Edits to a nanobody directed against a Streptomyces peptidase inhibitor

Target, a peptidase inhibitor from a Streptomyces strain (possibly one domain of the protein): MTFAVGGVMTTGTAASASTAGQADHGCESGWVCIYQGWEEWAASTPEHKYYRYGTYKFYNEFDIHMAFNNQTGGAKAYLCRNSNGTNCDKLLVADGVYSVNLTPYNSIKLTP

Starting nanobody: QVQLQESGGGLVQAGGSLRLSCATSTHNLSNYVMAWFRQAPGKEREFVAVLEWDDDITDYANSVKNRFTISRDNAKNTVYLQMNSLKPEDTAVYYCAAREVLEDRGYLPGFDNWGQGTQVTVSS

Here is the predicted structure of the unmutated complex.
């Protein structure tokens, strides 16, 4: 939705699902992105971006972060307490953004 | 669809305080991410503060951190922005925004419910 008040600006559905010509919040389609906080999410400046399936270790990621799963095809991302991608108790569903405390988590795992 | 109405704006002296209110039509604020944005003339709307569905999860733009506090009163279905130590650069129209959270407490990007805005003017 645009904030151009006074008239409803309707853009195509594809444009409203993702920023047209730009990655959605700095996170390209097919990617999973981690943001240091809400200001970075709002500014489209992700801290980390992940594409391929697999496990990615966190290093010193503490307190609230934003996590955005912009993968396609319903692909999943899990926050895992062990650095080797095990003990995964938080699922990040595709198209979802989450405000999560990363302190107990040591990796993120991308799967189909 | 939640409806939002801001109030409490006005003219205030630099160094002063204001409390903005965002009355909501919902009976359960914990189903929403609530945020304040502001827009000064000729500028893009910018993030000010967010209160997640969990009352303990808040965040602020660096420019307002330690001066502004977002909070809510669930009994009154109202979100507040307490603005202290106001500066002329805080002059803007302030907007309340809401996004309904999903069952897993994630949400779709962006805000789809906005108030009409309330003007805050900080004089030197």
């Amino acid at each position: 939705m645009t904030f151009a008040v006074g008239g409803v600006m309707t853009t195509g559905t594809a444009a409203s699902a993702s920023t047209a010509g730009q990655a959605d919040h700095g996170c390209e389609s097919g990617w999973v992105c981690i943001y240091q906080g809400w200001e970075e999410w709002a500014a489209s400046t992700p801290e980390h971006k992940y594409y391929r399936y697999g496990t990615y270790k966190f290093y010193n990621e503490f307190d609230i972060h934003m996590a955005f799963n912009n993968q396609t095809g319903g692909a999943k991302a899990y926050l895992c307490r062990n650095s080797n991608g095990t003990n995964c108790d938080k699922l990040l569903v595709a198209d979802g953004v989450y405000s999560v405390n990363l302190t107990p988590y040591n990796s993120i795992k991308l799967t189909p | 669809q939640v409806q939002l109405q801001e109030s409490g704006g006005g003219l205030v002296q630099a160094g002063g305080s204001l409390r903005l209110s965002c009355a909501t039509s919902t009976h359960n604020l914990s189903n929403y991410v609530m945020a304040w944005f502001r827009q000064a003339p000729g500028k893009e709307r910018e993030f000010v503060a967010v209160l997640e569905w969990d009352d303990d999860i808040t965040d602020y733009a660096n420019s307002v951190k330690n001066r502004f506090t977002i909070s809510r009163d669930n009994a009154k279905n109202t979100v507040y922005l307490q603005m202290n130590s106001l500066k002329p650069e805080d002059t803007a129209v302030y907007y309340c925004a809401a996004r309904e959270v999903l069952e897993d407490r994630g949400y779709l990007p962006g805000f789809d419910n906005w108030g009409q805005g309330t003007q805050v003017t900080v004089s030197s």

Numbering is sequential along each chain, and residues belong to the nanobody unless marked as the target's. All structures and outcomes described here were computed, and none was measured.

In the starting model, the site spanned a short helix (target W38, E39, W41 and A42) and neighboring strands (including target I64, K90 and V97 to S99). F47, V50, E52, D59 and F111 surrounded target W38, while N62 hydrogen-bonded to target E39. In CDR3, Y107 paired its backbone with target V97, and D104 hydrogen-bonded to target K90 and Y98. Each mutant was built on, and compared with, the incumbent, the best design up to that point.

1. R99I/G106R appeared to improve predicted binding. Both positions lay in CDR3, and position 99 made no stable target contact before or after. G106 had only grazed the target, whereas R106 lay against target V93, G96 and Y98. V33 and F37 also gained contact with the helix, although N62 loosened its hold on target E39. The long arginine stem may have covered exposed strand surface, but an indirect contribution from I99 was not excluded. The mutant became the incumbent.

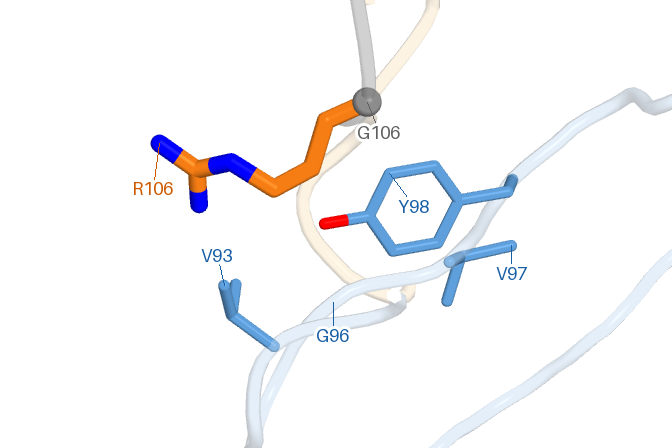
G106R beside target V93, G96, V97 and Y98, with the old side chain gray, the new one orange and target residues blue. Each close-up shows one of several predicted models, with close polar atoms joined by dashes; the text goes by what most predictions agree on, which may be fewer bonds.

2. When E52Q/R105I/Y107W was introduced into the incumbent, predicted binding was greatly weakened. E52 in CDR2 had hydrogen-bonded to target W38 and S99, Y107 had packed against target W38 and V97 to S99, and R105 had been peripheral. No reliable pose emerged, so removal of the glutamate's charge and crowding by the larger indole remained only candidate causes.

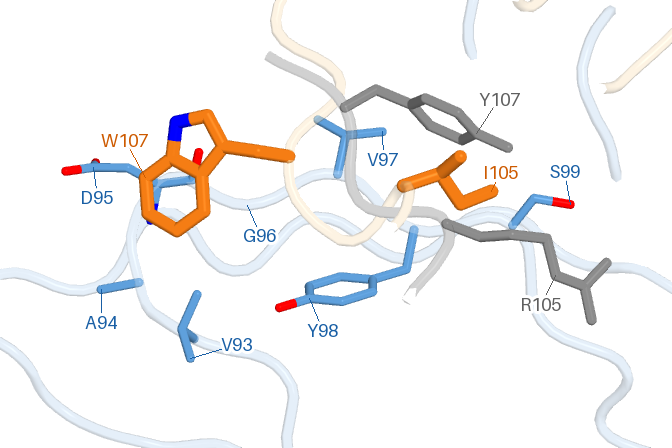
Y107W and R105I near target V93 to S99, with the mutant superposed on the incumbent's pose.

3. Computationally, the binder carrying R105P/G110Y bound very unfavorably compared with the incumbent. In a shifted pose, P105 touched target Y98, and Y110 reached target H25, W41 and V97 and hydrogen-bonded to target D24. However, R106 lost target Y98 and Y107 lost target W38. A rigid proline and a bulky ring may have reshaped CDR3 at the expense of its existing contacts.

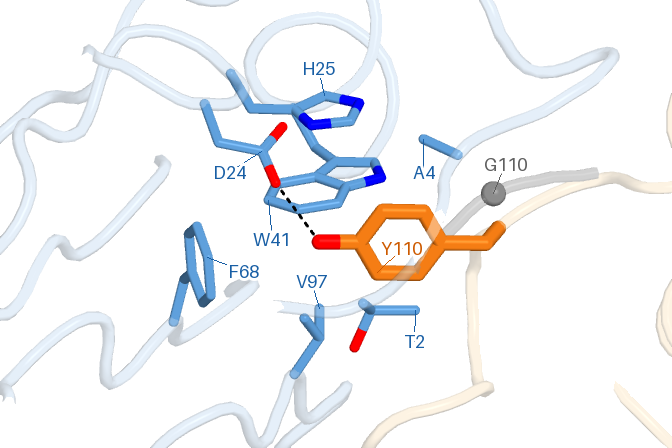
G110Y near target D24, H25, W41 and V97, with the incumbent superposed on the new pose.

4. V50L/F111M appeared to impair predicted binding severely. V50 in CDR2 and F111 in CDR3 had both packed against target W38, and F111 also against target W41. The mutant could not be placed with confidence. Both replacements were hydrophobic, which suggested that shape mattered around these rings as well as polarity.

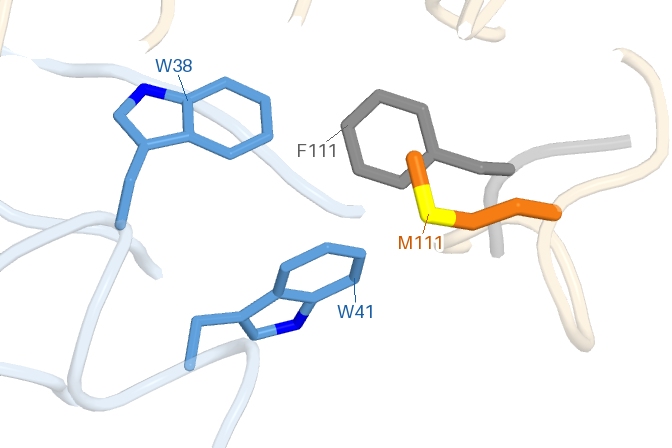
F111M beside target W38 and W41, with the mutant superposed on the incumbent's pose.

5. When V50W/E52I was introduced, modelled binding fell far below that of the incumbent. Again there was no dependable pose. Both original residues had contacted target W38. Tryptophan probably needed more room than position 50 offered, and the isoleucine side chain could not reproduce the hydrogen bonds of E52.

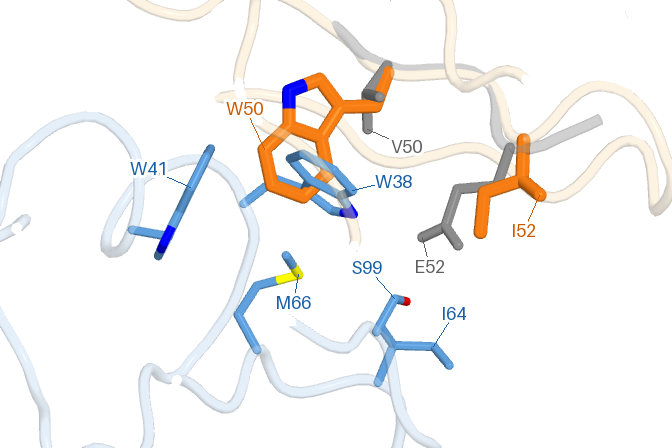
V50W and E52I near target W38, W41, I64, M66 and S99, with the mutant superposed on the incumbent's pose.

6. Computationally, the binder carrying R106L/P109K bound favorably compared with the incumbent. The register of CDR3 changed. L106 packed against target W38 and V97 and took over the backbone pairing with target V97 from Y107, while R105 moved onto target V93 and Y98. K109 retained the proline's contact with target F68 and added a salt bridge to target D95 and a backbone hydrogen bond to target H25. Leucine plausibly suited the nonpolar patch and lysine the nearby acid, though their contributions were not separated. This mutant became the incumbent.

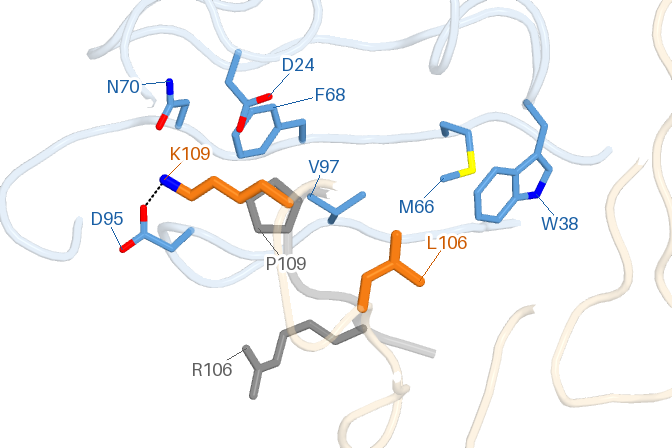
P109K and R106L among target D24, W38, M66, F68, N70, D95 and V97.

7. R105G/L106R appeared to impair predicted binding. G105 made no lasting contact, and in a shifted pose R106 occupied the site on target V93 and Y98 that R105 had held. The leucine's packing and backbone pairing disappeared, as did the salt bridge from D104 to target K90. A new salt bridge from K109 to target D24 apparently did not compensate.

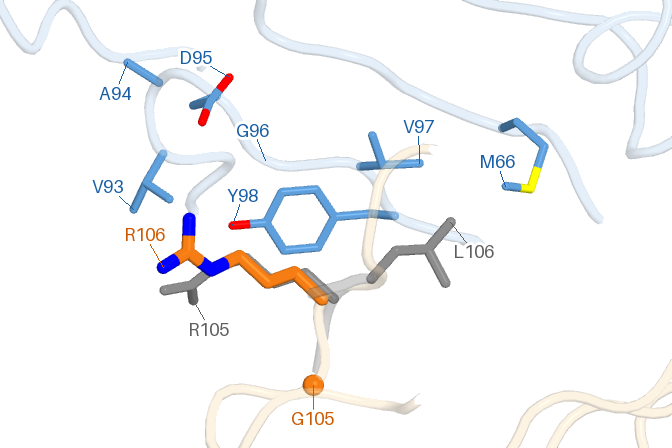
L106R and R105G near target M66 and V93 to Y98.

8. When E52D/R105F was introduced, predicted binding was markedly weakened. The pose moved, with D52 keeping the hydrogen bond to target S99 but losing target W38, and F105 keeping target V93 but losing target Y98. Aspartate preserved the charge on a shorter side chain, so reach may have mattered at position 52, although F105 could also have been responsible.

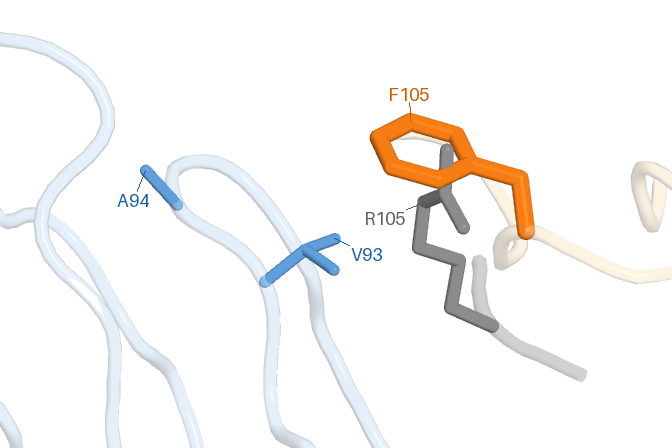
R105F beside target V93 and A94, with the incumbent superposed on the new pose.

9. Computationally, the binder carrying V50T/F111Y bound comparably to the incumbent. Threonine, close to valine in size and branching, still packed against target W38, whereas Y111 left the interface. As the pose shifted, E52 lost target W38 but I99 reached it, and E103 and D104 gained contacts with target K90. These changes may have offset one another. The incumbent was retained.

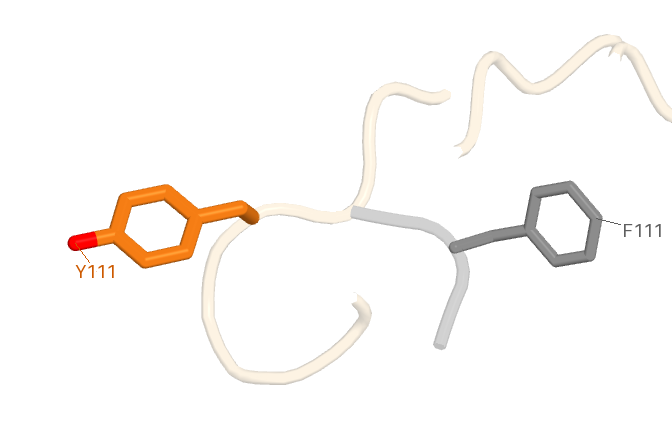
F111Y, with the incumbent superposed on the new pose and no target residue close enough to be drawn.

10. R105G/K109R appeared to impair predicted binding. R109 kept the salt bridge to target D95 and added a hydrogen bond to target N70. G105 gave up the packing on target V93 and Y98 and paired its backbone with target S99 instead. In the shifted pose, L106 lost target W38 and its backbone bond to target V97, suggesting that the loop's register counted for more than the extra polar contact.

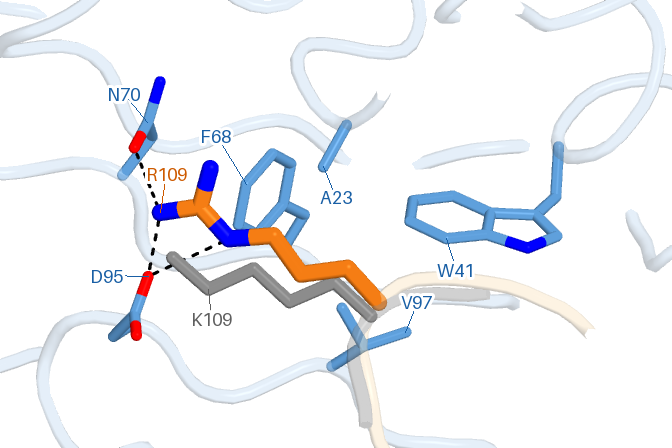
K109R near target A23, W41, F68, N70, D95 and V97, with the incumbent superposed on the new pose.

11. When D59G/D104Y was introduced, predicted binding was sharply reduced. D59 in CDR2 had packed against target W38 and hydrogen-bonded to its backbone, while D104 had formed the salt bridge to target K90. Neither replacement held a stable contact, and R105 and L106 also lost packing. The mutant thus removed carboxylates from two separate parts of the site, and either loss could have been decisive.

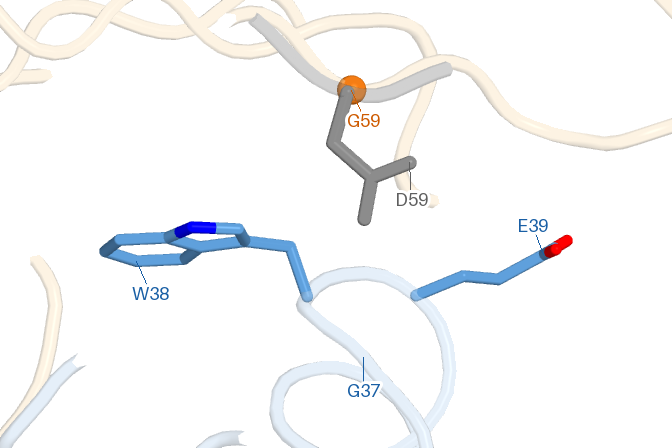
D59G beside target G37, W38 and E39.

12. Computationally, the binder carrying V101L/R105G/K109R bound unfavorably compared with the incumbent. Position 101 in CDR3 stayed clear of the target, and G105 only brushed the strand. R109 again engaged target D95 and N70, while L106 again lost target W38 and the pairing with target V97. Adding V101L therefore did not rescue the edits of mutant 10.

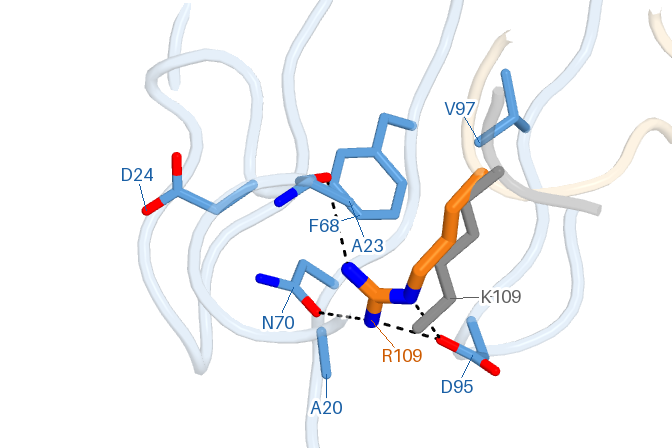
K109R near target A23, D24, F68, N70, D95 and V97.

13. V50P/L106N/F111L appeared to impair predicted binding substantially. The nanobody adopted a different pose, in which P50 still touched target W38, N106 lay on target Y98, and L111 merely skimmed target V5 to G7. Two of the three contacts these positions had made with target W38 were gone, plausibly because polar asparagine and nonaromatic leucine fitted that surface less well.

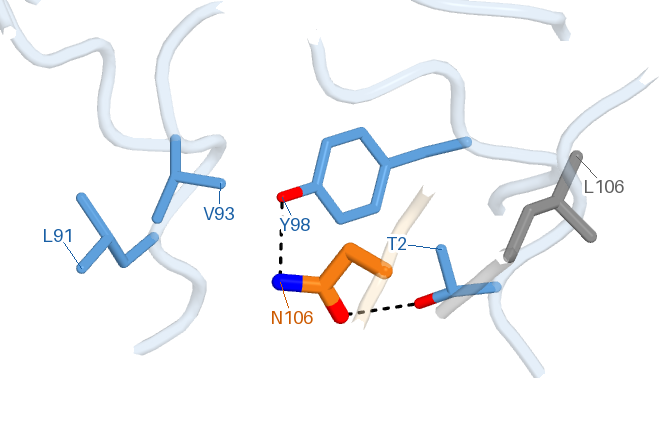
L106N near target T2, L91, V93 and Y98, with the incumbent superposed on the new pose.

14. When E52Y/R105I was introduced, modelled binding was greatly weakened. Y52 still hydrogen-bonded to target W38 and S99, and I105 retained target Y98 but not target V93. The pose shifted, however, and D59 lost its hold on target W38. Hydrogen bonding from position 52 was therefore not sufficient, and the larger ring may have displaced neighboring contacts.

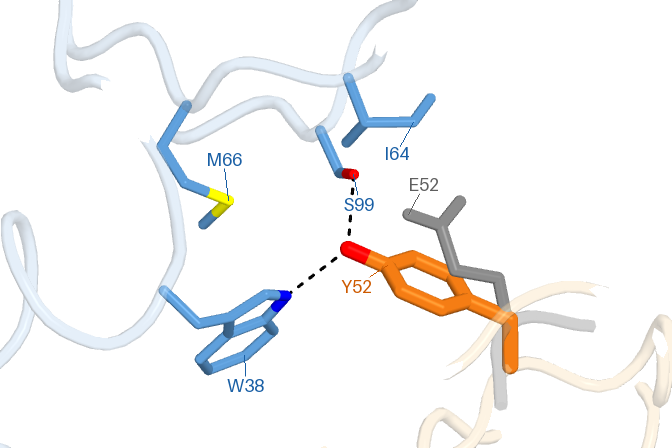
E52Y among target W38, I64, M66 and S99.

15. Computationally, the binder carrying D59R/D104V bound far less favorably than the incumbent. No trustworthy pose was obtained. The edits removed the same two carboxylates as in mutant 11, consistent with a role for the hydrogen bond to the backbone of target W38, the salt bridge to target K90, or both.

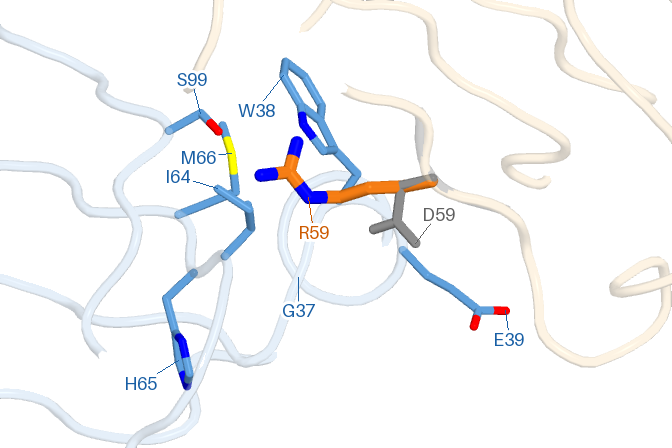
D59R near target G37 to E39 and I64 to M66, with the mutant superposed on the incumbent's pose.

16. D59R/L106E appeared to impair predicted binding. R59 lost target W38 and only grazed target I64. In a shifted pose, E106 left target W38 and V97, formed a salt bridge with target K90 and paired its backbone with target S99. The charged side chain found a polar partner, but this seemingly did not make up for both positions leaving the tryptophan.

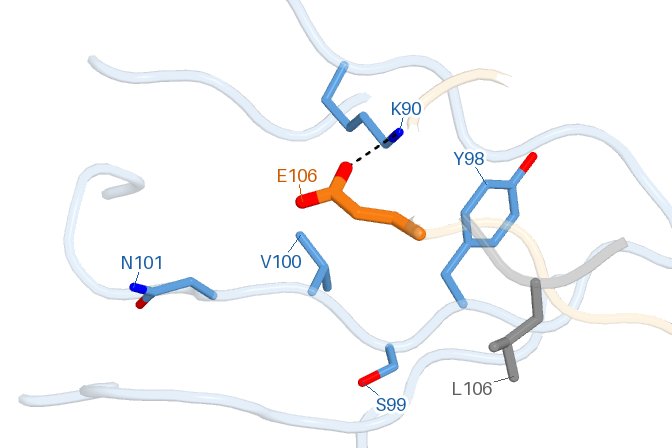
L106E near target K90 and Y98 to N101, with the incumbent superposed on the new pose.

17. When V50G/E52L/K109R was introduced, predicted binding was severely weakened. The complex could not be modelled reliably. Glycine removed the side chain that had packed against target W38, and leucine removed the hydrogen bonds to target W38 and S99. These CDR2 edits were the likelier cause, since R109 had preserved the main contacts of K109 in mutants 10 and 12.

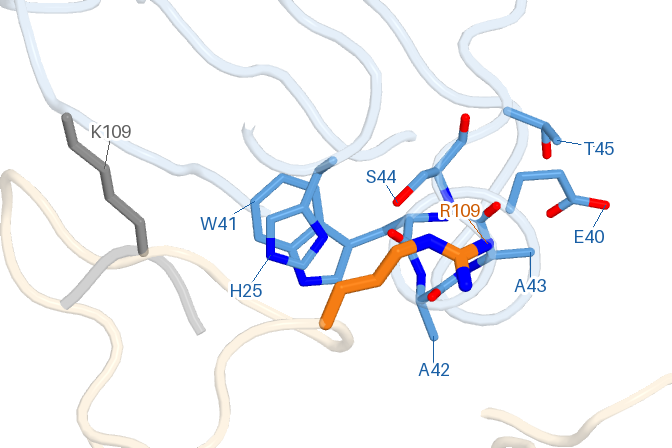
K109R near target H25 and E40 to T45, with the mutant superposed on the incumbent's pose.

18. Computationally, the binder carrying E52M/L106M bound much less favorably than the incumbent. M106 reproduced the leucine's packing and backbone pairing, whereas M52 touched target W38 and S99 without hydrogen-bonding to either. This pointed toward position 52, although K109 also lost contacts with target H25, F68 and D95, and neither edit was tested alone.

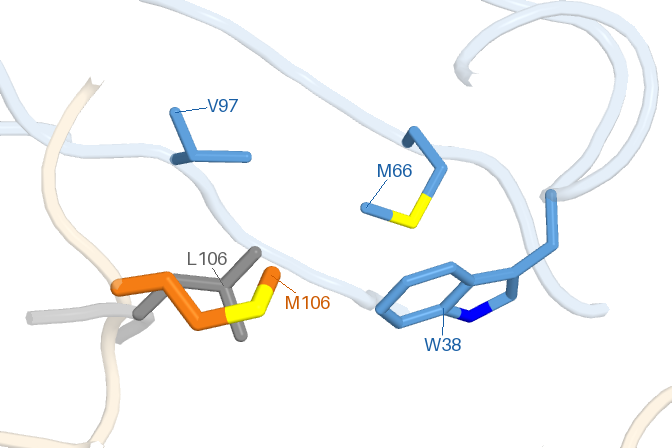
L106M beside target W38, M66 and V97.

19. V33A/D54R/G110D appeared to improve predicted binding. A33 in CDR1 packed against target W38 as valine had, and neither R54 in CDR2 nor D110 in CDR3 made a stable target contact. The pose shifted, bringing I99 onto target W38, A61 onto target E39 and the backbone of E103 to target K90, while R105 lost target V93. The smaller alanine may have let the tryptophan settle differently, but the edited residues' own contacts did not explain the gain. The mutant became the incumbent.

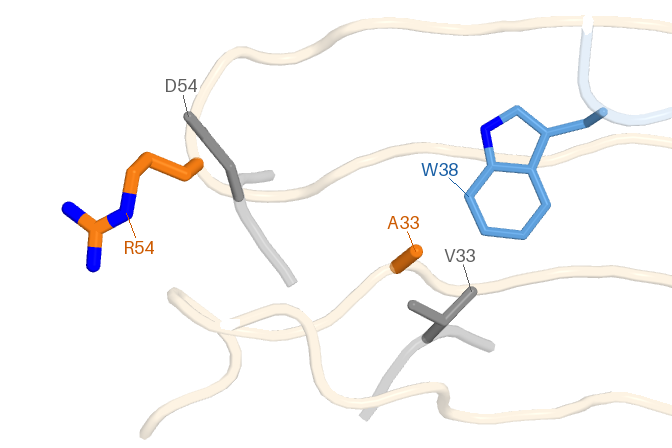
V33A and D54R, shown with target W38.

Mutant 19 was the best design overall, and was predicted to bind far better than the starting nanobody, with a confidently modelled interface. Its net edits were V33A/D54R/R99I/G106L/P109K/G110D.

Final nanobody: QVQLQESGGGLVQAGGSLRLSCATSTHNLSNYAMAWFRQAPGKEREFVAVLEWRDDITDYANSVKNRFTISRDNAKNTVYLQMNSLKPEDTAVYYCAAIEVLEDRLYLKDFDNWGQGTQVTVSS

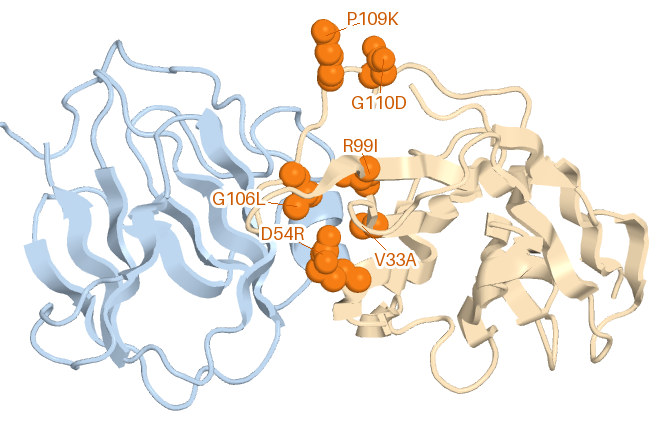
The final complex, with the target pale blue, the nanobody pale orange and side chains that differ from the start as orange spheres.

Because edits always came in groups, preferences at single positions remained inferences. The predictions favored a binder that enclosed target W38 with compact residues at 33 and 50, F47 from the framework, and aliphatic side chains at 99 and 106. L106 was central to the final model, touching target W38, W41, M66 and V97 to S99 and pairing its backbone with target V97. L108 and F111 covered target W41.

Around this core, the predictions favored E52 for hydrogen bonds to target W38 and S99, D59 for the backbone of target W38, D104 opposite target K90, and R105 lying along target Y98. Every mutant that replaced one of these four fared worse. Lysine at 109 accompanied an improvement, but its salt bridge to target D95 was not among the final contacts and seemed less essential. The models argued against a large change in size or shape at 50, a polar or charged residue in place of L106, and new peripheral contacts gained at the cost of the packing on target W38 and the backbone pairing with target V97.